The starting design is an antibody Fv modelled against a DUF6894 domain-containing protein from Alphaproteobacteria.

Target: MPLFRFEVRTPTHVMLTHGMELADHTAARVEAAKRIGTLLHDHAGEVWLDQEWQMDVTNETGLLLYVIQVNTMKSAATQGS

Starting design: VH: EVQLVESGGGLVQPGGSLRLSCAASGFTLINDYVHWVRQAPGKGLEWVASIHMNTGRTSYADSVKGRFTISADTSKNTAYLQMNSLRAEDTAVYYCARDSVSDPFYWGQGTLVTVSS VL: DIQMTQSPSSLSASVGDRVTITCRASQSVMDEFAWYQQKPGKAPKLLIYSASTLQSGVPSRFSGSRSGTDFTLTISSLQPEDFATYYCQQDLYLPFTFGQGTKVEIK

Co-folded model of the target and the binder:
Amino acid sequence: MPLFRFEVRTPTHVMLTHGMELADHTAARVEAAKRIGTLLHDHAGEVWLDQEWQMDVTNETGLLLYVIQVNTMKSAATQGS
Amino acid sequence: EVQLVESGGGLVQPGGSLRLSCAASGFTLINDYVHWVRQAPGKGLEWVASIHMNTGRTSYADSVKGRFTISADTSKNTAYLQMNSLRAEDTAVYYCARDSVSDPFYWGQGTLVTVSS
Amino acid sequence: DIQMTQSPSSLSASVGDRVTITCRASQSVMDEFAWYQQKPGKAPKLLIYSASTLQSGVPSRFSGSRSGTDFTLTISSLQPEDFATYYCQQDLYLPFTFGQGTKVEIK
Repeated sequence: MPLFRFEVRTPTHVMLTHGMELADHTAARVEAAKRIGTLLHDHAGEVWLDQEWQMDVTNETGLLLYVIQVNTMKSAATQGS
Repeated sequence: EVQLVESGGGLVQPGGSLRLSCAASGFTLINDYVHWVRQAPGKGLEWVASIHMNTGRTSYADSVKGRFTISADTSKNTAYLQMNSLRAEDTAVYYCARDSVSDPFYWGQGTLVTVSS
Repeated sequence: DIQMTQSPSSLSASVGDRVTITCRASQSVMDEFAWYQQKPGKAPKLLIYSASTLQSGVPSRFSGSRSGTDFTLTISSLQPEDFATYYCQQDLYLPFTFGQGTKVEIK
């Protein structure tokens, strides 16, 4: 089964995971979505401080396969709060 | 036989420099992260730096940023840690660890760095 | 940074005792968690990775478990070679962080 790694970078954090064997690339995209969801849940208080999150899904050689980007922004009414 | 061997440690004065090597035999590092982790005498373990051997992506602990540089030479199956502007607090045994996609971390035996006047 | 609060800092035990060491992560690290054994002058030896998976060649008396952010290493029947210092580690977030250690001593 192919091997995948899921890596997340924000302006202040880097998260590396151990590799995972998954059946195919569809399974890898599903797993990526689940993992970013869990990380956002666990870091809900921080997502507004580190407003750019990028998850890279790579194969075993580090080749970039898929990207999930999460961005947050405050409107002009709330900037500075 | 598989081995991960650190070398290059020694005694150095504050402000000096050393270069550590982490050489692998029996397996290829090309697809791996290499991590440097240090342990001051009588203290716990502290992560120092990481590199992906193929892509060259790096990360550094705040305590060493700007002073230490991690690099890779895939043709020699070796990672390096260039340590500049050394301080007494950098005194430690330095371990390298291989972080592969399919296997748990594999640790070398360590090399001692002593920073003293 | 993720704080790893390990307890106890030391314990005294006899051969045959059940020993439990705990570690709490200051926030979720999922299952990216390891336990190490270290003897003086030696590199850390990996015992448990992915929270509960026993490393190859490690005796089955060692086990690991997770409940939320609380992690436990258990030695079911302590042997003479188990007197050492034990460290927990989270390996999800850089910087990777370690507990301060638990020294297991002979009673």

Numbering is sequential along each chain. The heavy chain meets target strand residues R5, E7 and R9 and the loop at E60 and T61. The light chain follows target V14 through H18 and reaches a helix at T38, D42 and H43.

Every structure and effect on binding here is a computational call, not a measurement. Each mutant is compared with the template, the best design so far.

In which direction do heavy D99H and S102H together push predicted binding?

Result: Sharply downward. In CDR-H3, D99 forms a salt bridge and a backbone hydrogen bond with target R5, while S102 grazes target L3. The mutant has no reliable pose, and the two mutations cannot be judged separately.

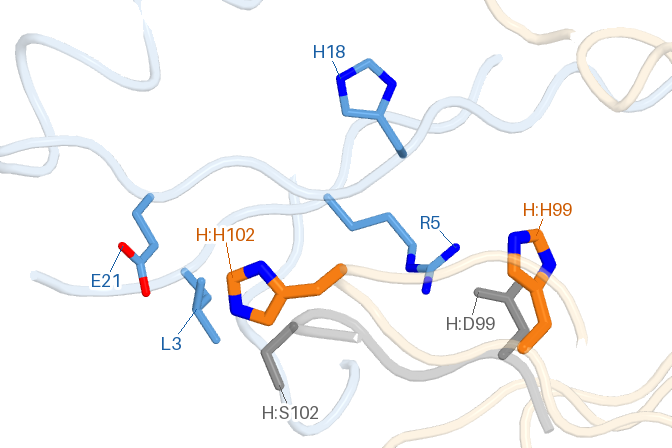
Heavy D99H and S102H near target L3, R5, H18 and E21, with old side chains gray, new ones orange and target residues blue. Only one of the repeated predictions is pictured each time, with dashes for its possible hydrogen bonds; only those that persist from model to model count as bonds in the text.

Can you tell how binding is expected to shift with light Y93E?

Result: It shifts upward. This CDR-L3 residue keeps packing on target M15 but switches its hydrogen bond from target H43 to H13. Glutamate may suit that strand histidine better than tyrosine suits the helix. This mutant becomes the template.

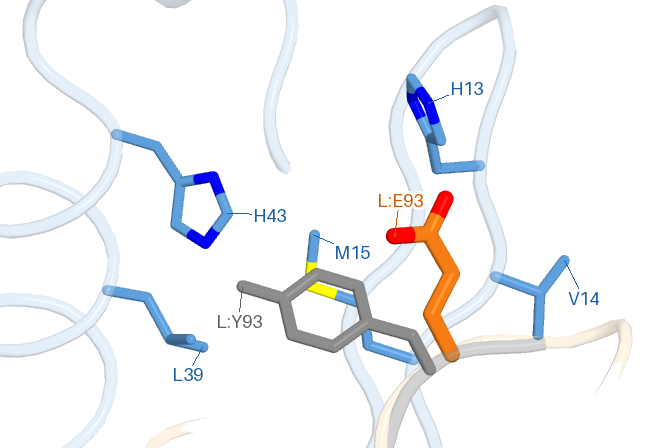
Light Y93E with target H13, M15 and H43.

Could heavy S100R with light S50V boost affinity?

Result: Yes, the pair is predicted to boost it. Heavy position 100 only brushes target R5 either way. In CDR-L2, valine packs on target H18, where serine had no steady partner. That nonpolar contact may help, though neither mutation is tested alone. Both join the template.

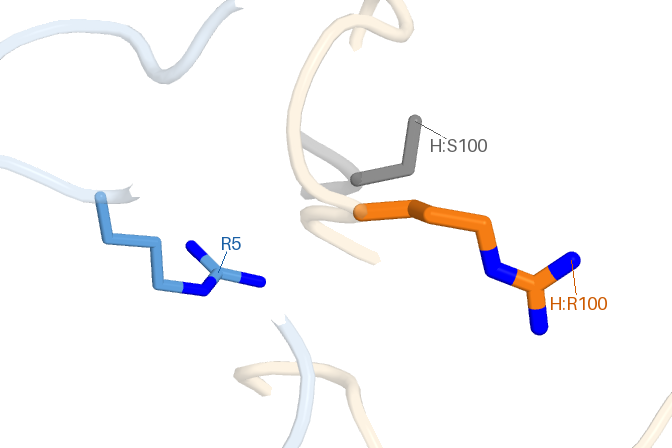
Heavy S100R beside target R5.

Does heavy D99Q make the modelled association less stable?

Result: Yes, much less stable. The backbone hydrogen bond to target R5 disappears, and glutamine merely skims target L16. Heavy Y33 also stops packing on target R5 and E7. A short, acidic side chain may hold this region in place.

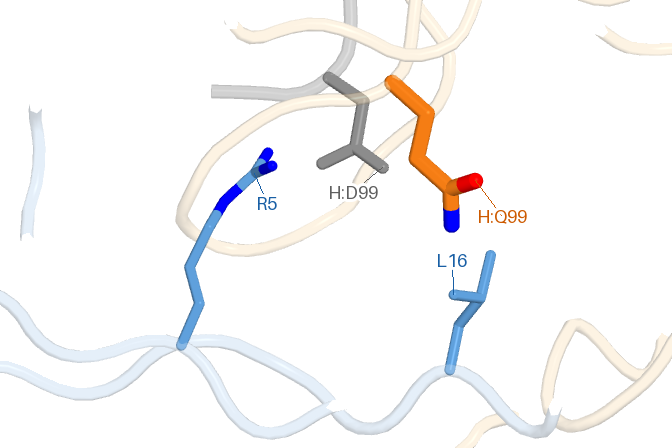
Heavy D99Q with target R5 and L16.

What is the predicted effect of light E32R on binding, in brief?

Result: Strongly negative. In CDR-L1, glutamate hydrogen-bonds to both the side chain and backbone of target H18 and packs on target T17. Arginine still bonds to H18 but loses the backbone bond and T17, suggesting that a long, positive side chain fits poorly.

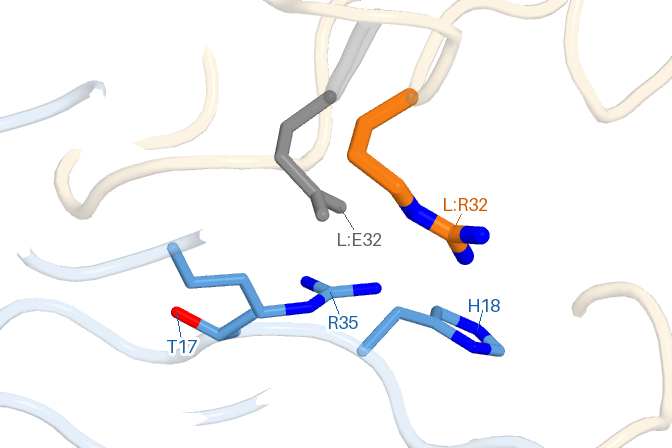
Light E32R with target T17, H18 and R35.

Which way does heavy V101W push computed binding?

Result: Steeply downward. Valine in CDR-H3 packs on target L3, R5, G19 and E60. Tryptophan reaches further, to target F4, T58 and N59, but heavy N31 and D99 lose their backbone hydrogen bonds to target R5. Its bulk probably displaces useful neighbors.

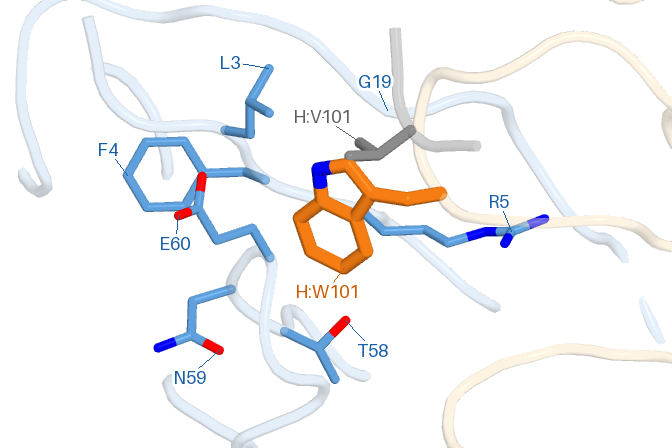
Heavy V101W among target L3, F4, R5, G19, T58, N59 and E60.

How does predicted binding shift, if at all, with heavy D99K?

Result: It shifts far downward, and no dependable pose emerges. Lysine would put a positive charge near target R5, where aspartate makes its backbone bond. Like glutamine and histidine, it removes the negative charge, plausibly their shared problem.

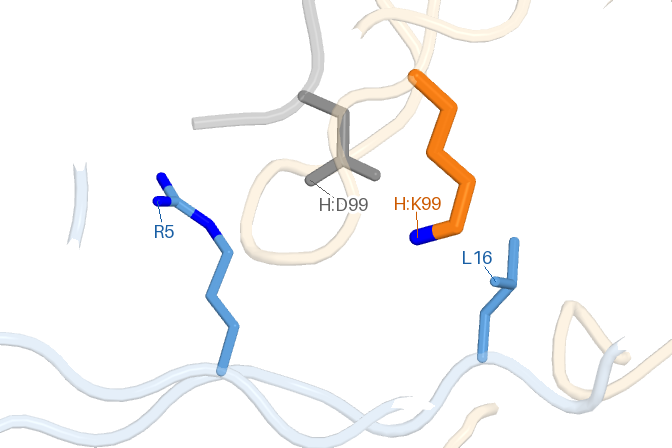
Heavy D99K near target R5 and L16.

Could heavy S102A strengthen binding?

Result: Yes, it is expected to. Alanine keeps serine's packing on target M20 and adds a backbone-to-backbone hydrogen bond with target H18, while light D91 also gains a bond to H18. A small, nonpolar side chain may let the loop settle closer. The template takes this mutation.

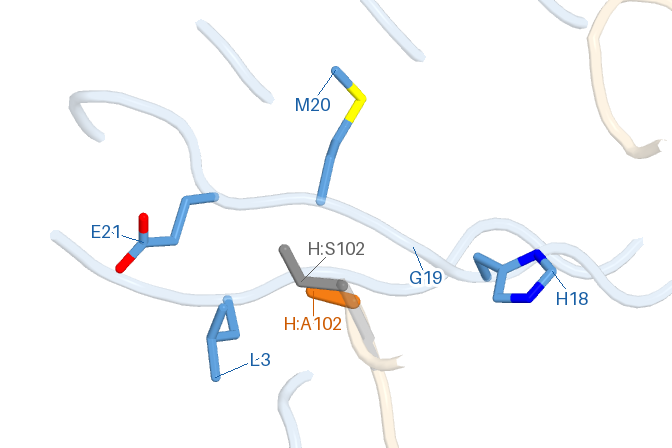
Heavy S102A with target H18, G19 and M20.

Does light E32Q destabilize the predicted association?

Result: Yes, it becomes less stable. Glutamine bonds to the backbone of target L16 and H18 but gives up the bond to the H18 side chain. Light M30 also leaves target R35. Together with the arginine mutant, this suggests that the negative charge matters.

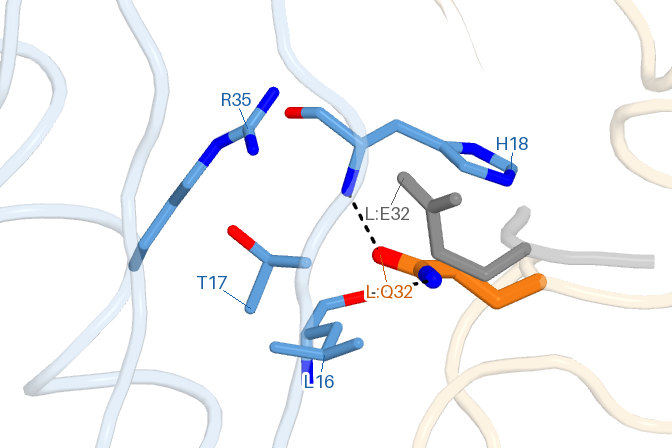
Light E32Q with target L16, T17, H18 and R35.

In short, how do heavy H52S and light E93Y affect modelled binding?

Result: Very negatively. In CDR-H2, serine loses histidine's faint touch on target T61 and G62. Tyrosine returns from target H13 to H43, undoing the earlier gain. That reversal probably contributes, but the serine's share is unknown.

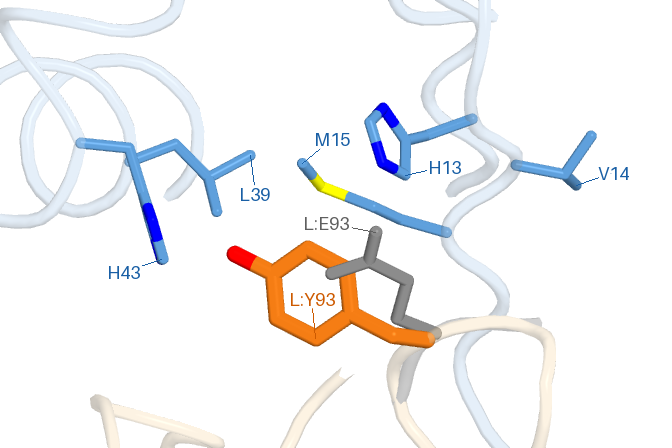
Light E93Y with target H13, M15 and H43.

In which direction do light S28Y and F96P move predicted binding?

Result: Far downward. S28 in CDR-L1 hydrogen-bonds to target D42, and F96 in CDR-L3 grazes target L16. The mutant cannot be placed with confidence. Tyrosine might crowd the helix, or proline might distort its own loop.

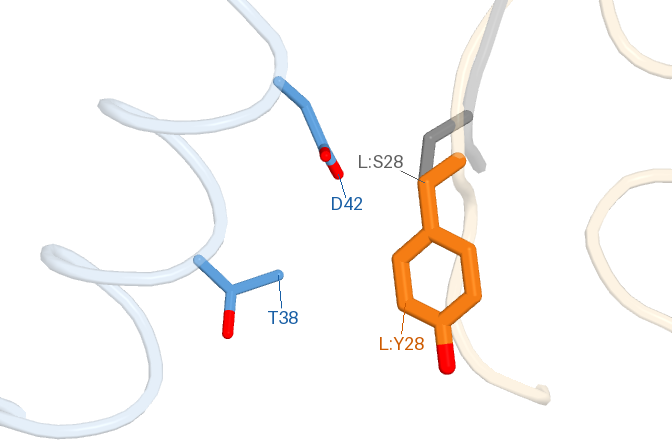
Light S28Y, laid onto the earlier design's pose, near target T38 and D42.

Can you say how computed binding shifts with heavy D103S and light L92I?

Result: It drops steeply. In CDR-H3, serine turns a glancing contact with target H18 into a backbone hydrogen bond. In CDR-L3, isoleucine keeps the backbone bond to target L16 but stops packing on target M15. The lost packing or the lost charge could be responsible.

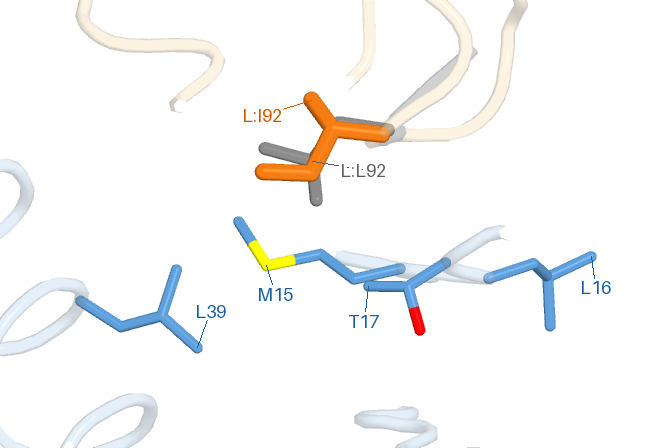
Light L92I with target M15, L16 and T17.

Could heavy S59E with light Y49R raise affinity?

Result: No, a large reduction is predicted. Glutamate in CDR-H2 packs more firmly on target V14, while the framework arginine loses tyrosine's slight contact with target H18. Heavy A102 and light E32 both lose their bonds to the H18 backbone, a possible cause that cannot be pinned on either mutation.

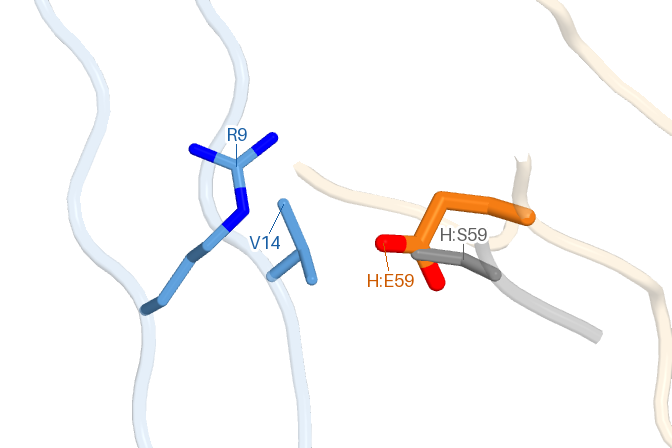
Heavy S59E with target R9 and V14.

Does heavy R100Y make the computed association less stable?

Result: Yes, stability falls. Arginine brushes target R5 and H18, whereas tyrosine brushes target L3, R5 and E60. Such faint contacts explain little, so the cost may be indirect: heavy A102 and light D91 lose their hydrogen bonds to target H18.

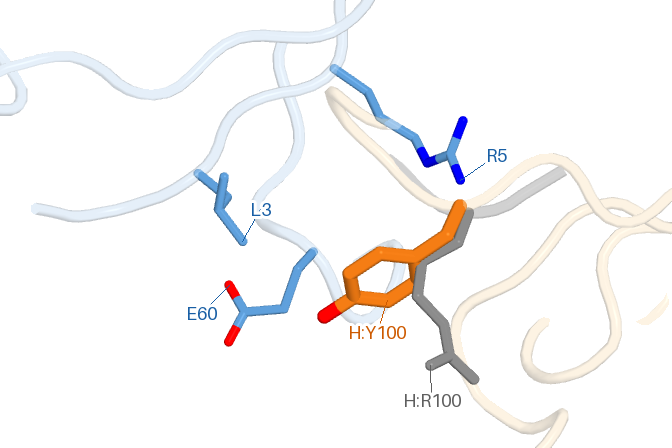
Heavy R100Y with target L3, R5 and E60.

What is the expected effect of heavy A102F on binding, in brief?

Result: Strongly negative. Alanine sits against target M20 and bonds to the target H18 backbone, but phenylalanine yields no trustworthy pose. There is probably too little room for a ring, which also fits the earlier mutant carrying histidine here.

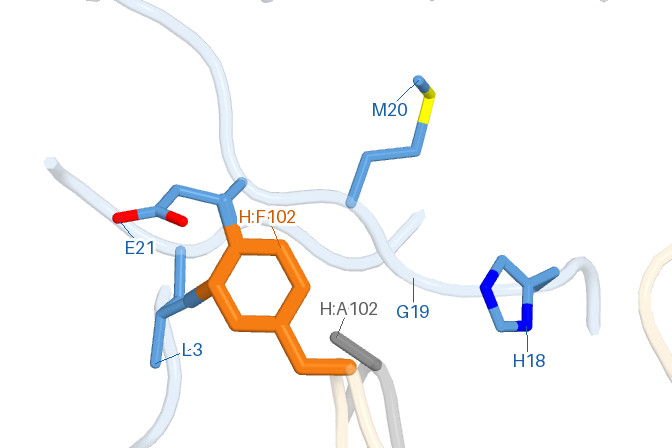
Heavy A102F near target H18, G19 and M20.

Which way do light D91E and L94Q push predicted binding?

Result: Sharply downward. Both lie in CDR-L3. Glutamate preserves aspartate's contacts with target H18. Glutamine keeps the backbone bond to target V14 but loses leucine's packing on target V14 and L16. Losing that hydrophobic cover is a plausible cause, though the longer acid may contribute.

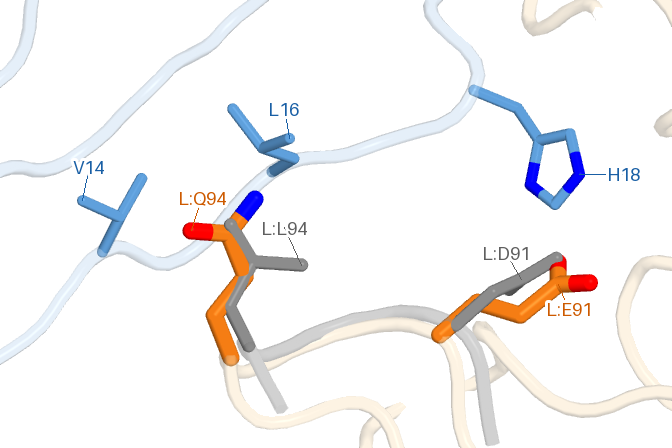
Light L94Q and D91E with target V14, L16 and H18.

The best design carries heavy S100R and S102A with light S50V and Y93E, and is predicted to bind far better than the start.

Final design: VH: EVQLVESGGGLVQPGGSLRLSCAASGFTLINDYVHWVRQAPGKGLEWVASIHMNTGRTSYADSVKGRFTISADTSKNTAYLQMNSLRAEDTAVYYCARDRVADPFYWGQGTLVTVSS VL: DIQMTQSPSSLSASVGDRVTITCRASQSVMDEFAWYQQKPGKAPKLLIYVASTLQSGVPSRFSGSRSGTDFTLTISSLQPEDFATYYCQQDLELPFTFGQGTKVEIK

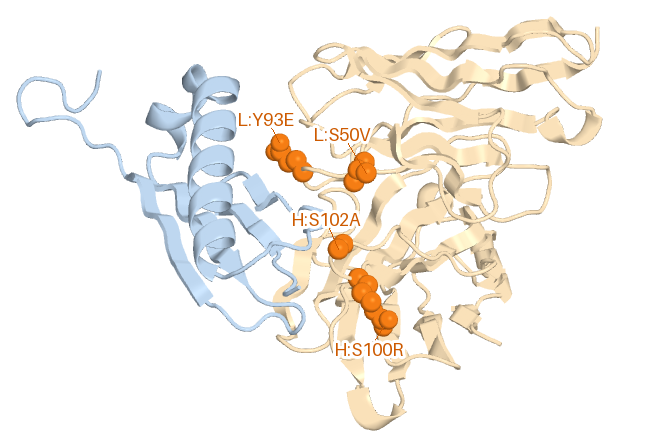
The whole final complex, with the target pale blue, the binder pale orange and side chains that differ from the start as orange spheres.

The predictions favor a binder that surrounds target H18 and anchors target R5. Around H18, they favor glutamate at light 32 and a small alanine at heavy 102, with light D91 and V50 also in contact. Near R5, they favor aspartate at heavy 99 and a compact valine at heavy 101, with arginine preferred to tyrosine at heavy 100.

Along target H13 to L16, they favor glutamate at light 93. The leucines at light 92 and 94 supply backbone bonds and hydrophobic packing, although each is changed only as part of a pair. The predictions argue against neutralizing or reversing the charge at heavy 99 or light 32, and against large rings at heavy 101 or 102, even when a ring touches more of the target.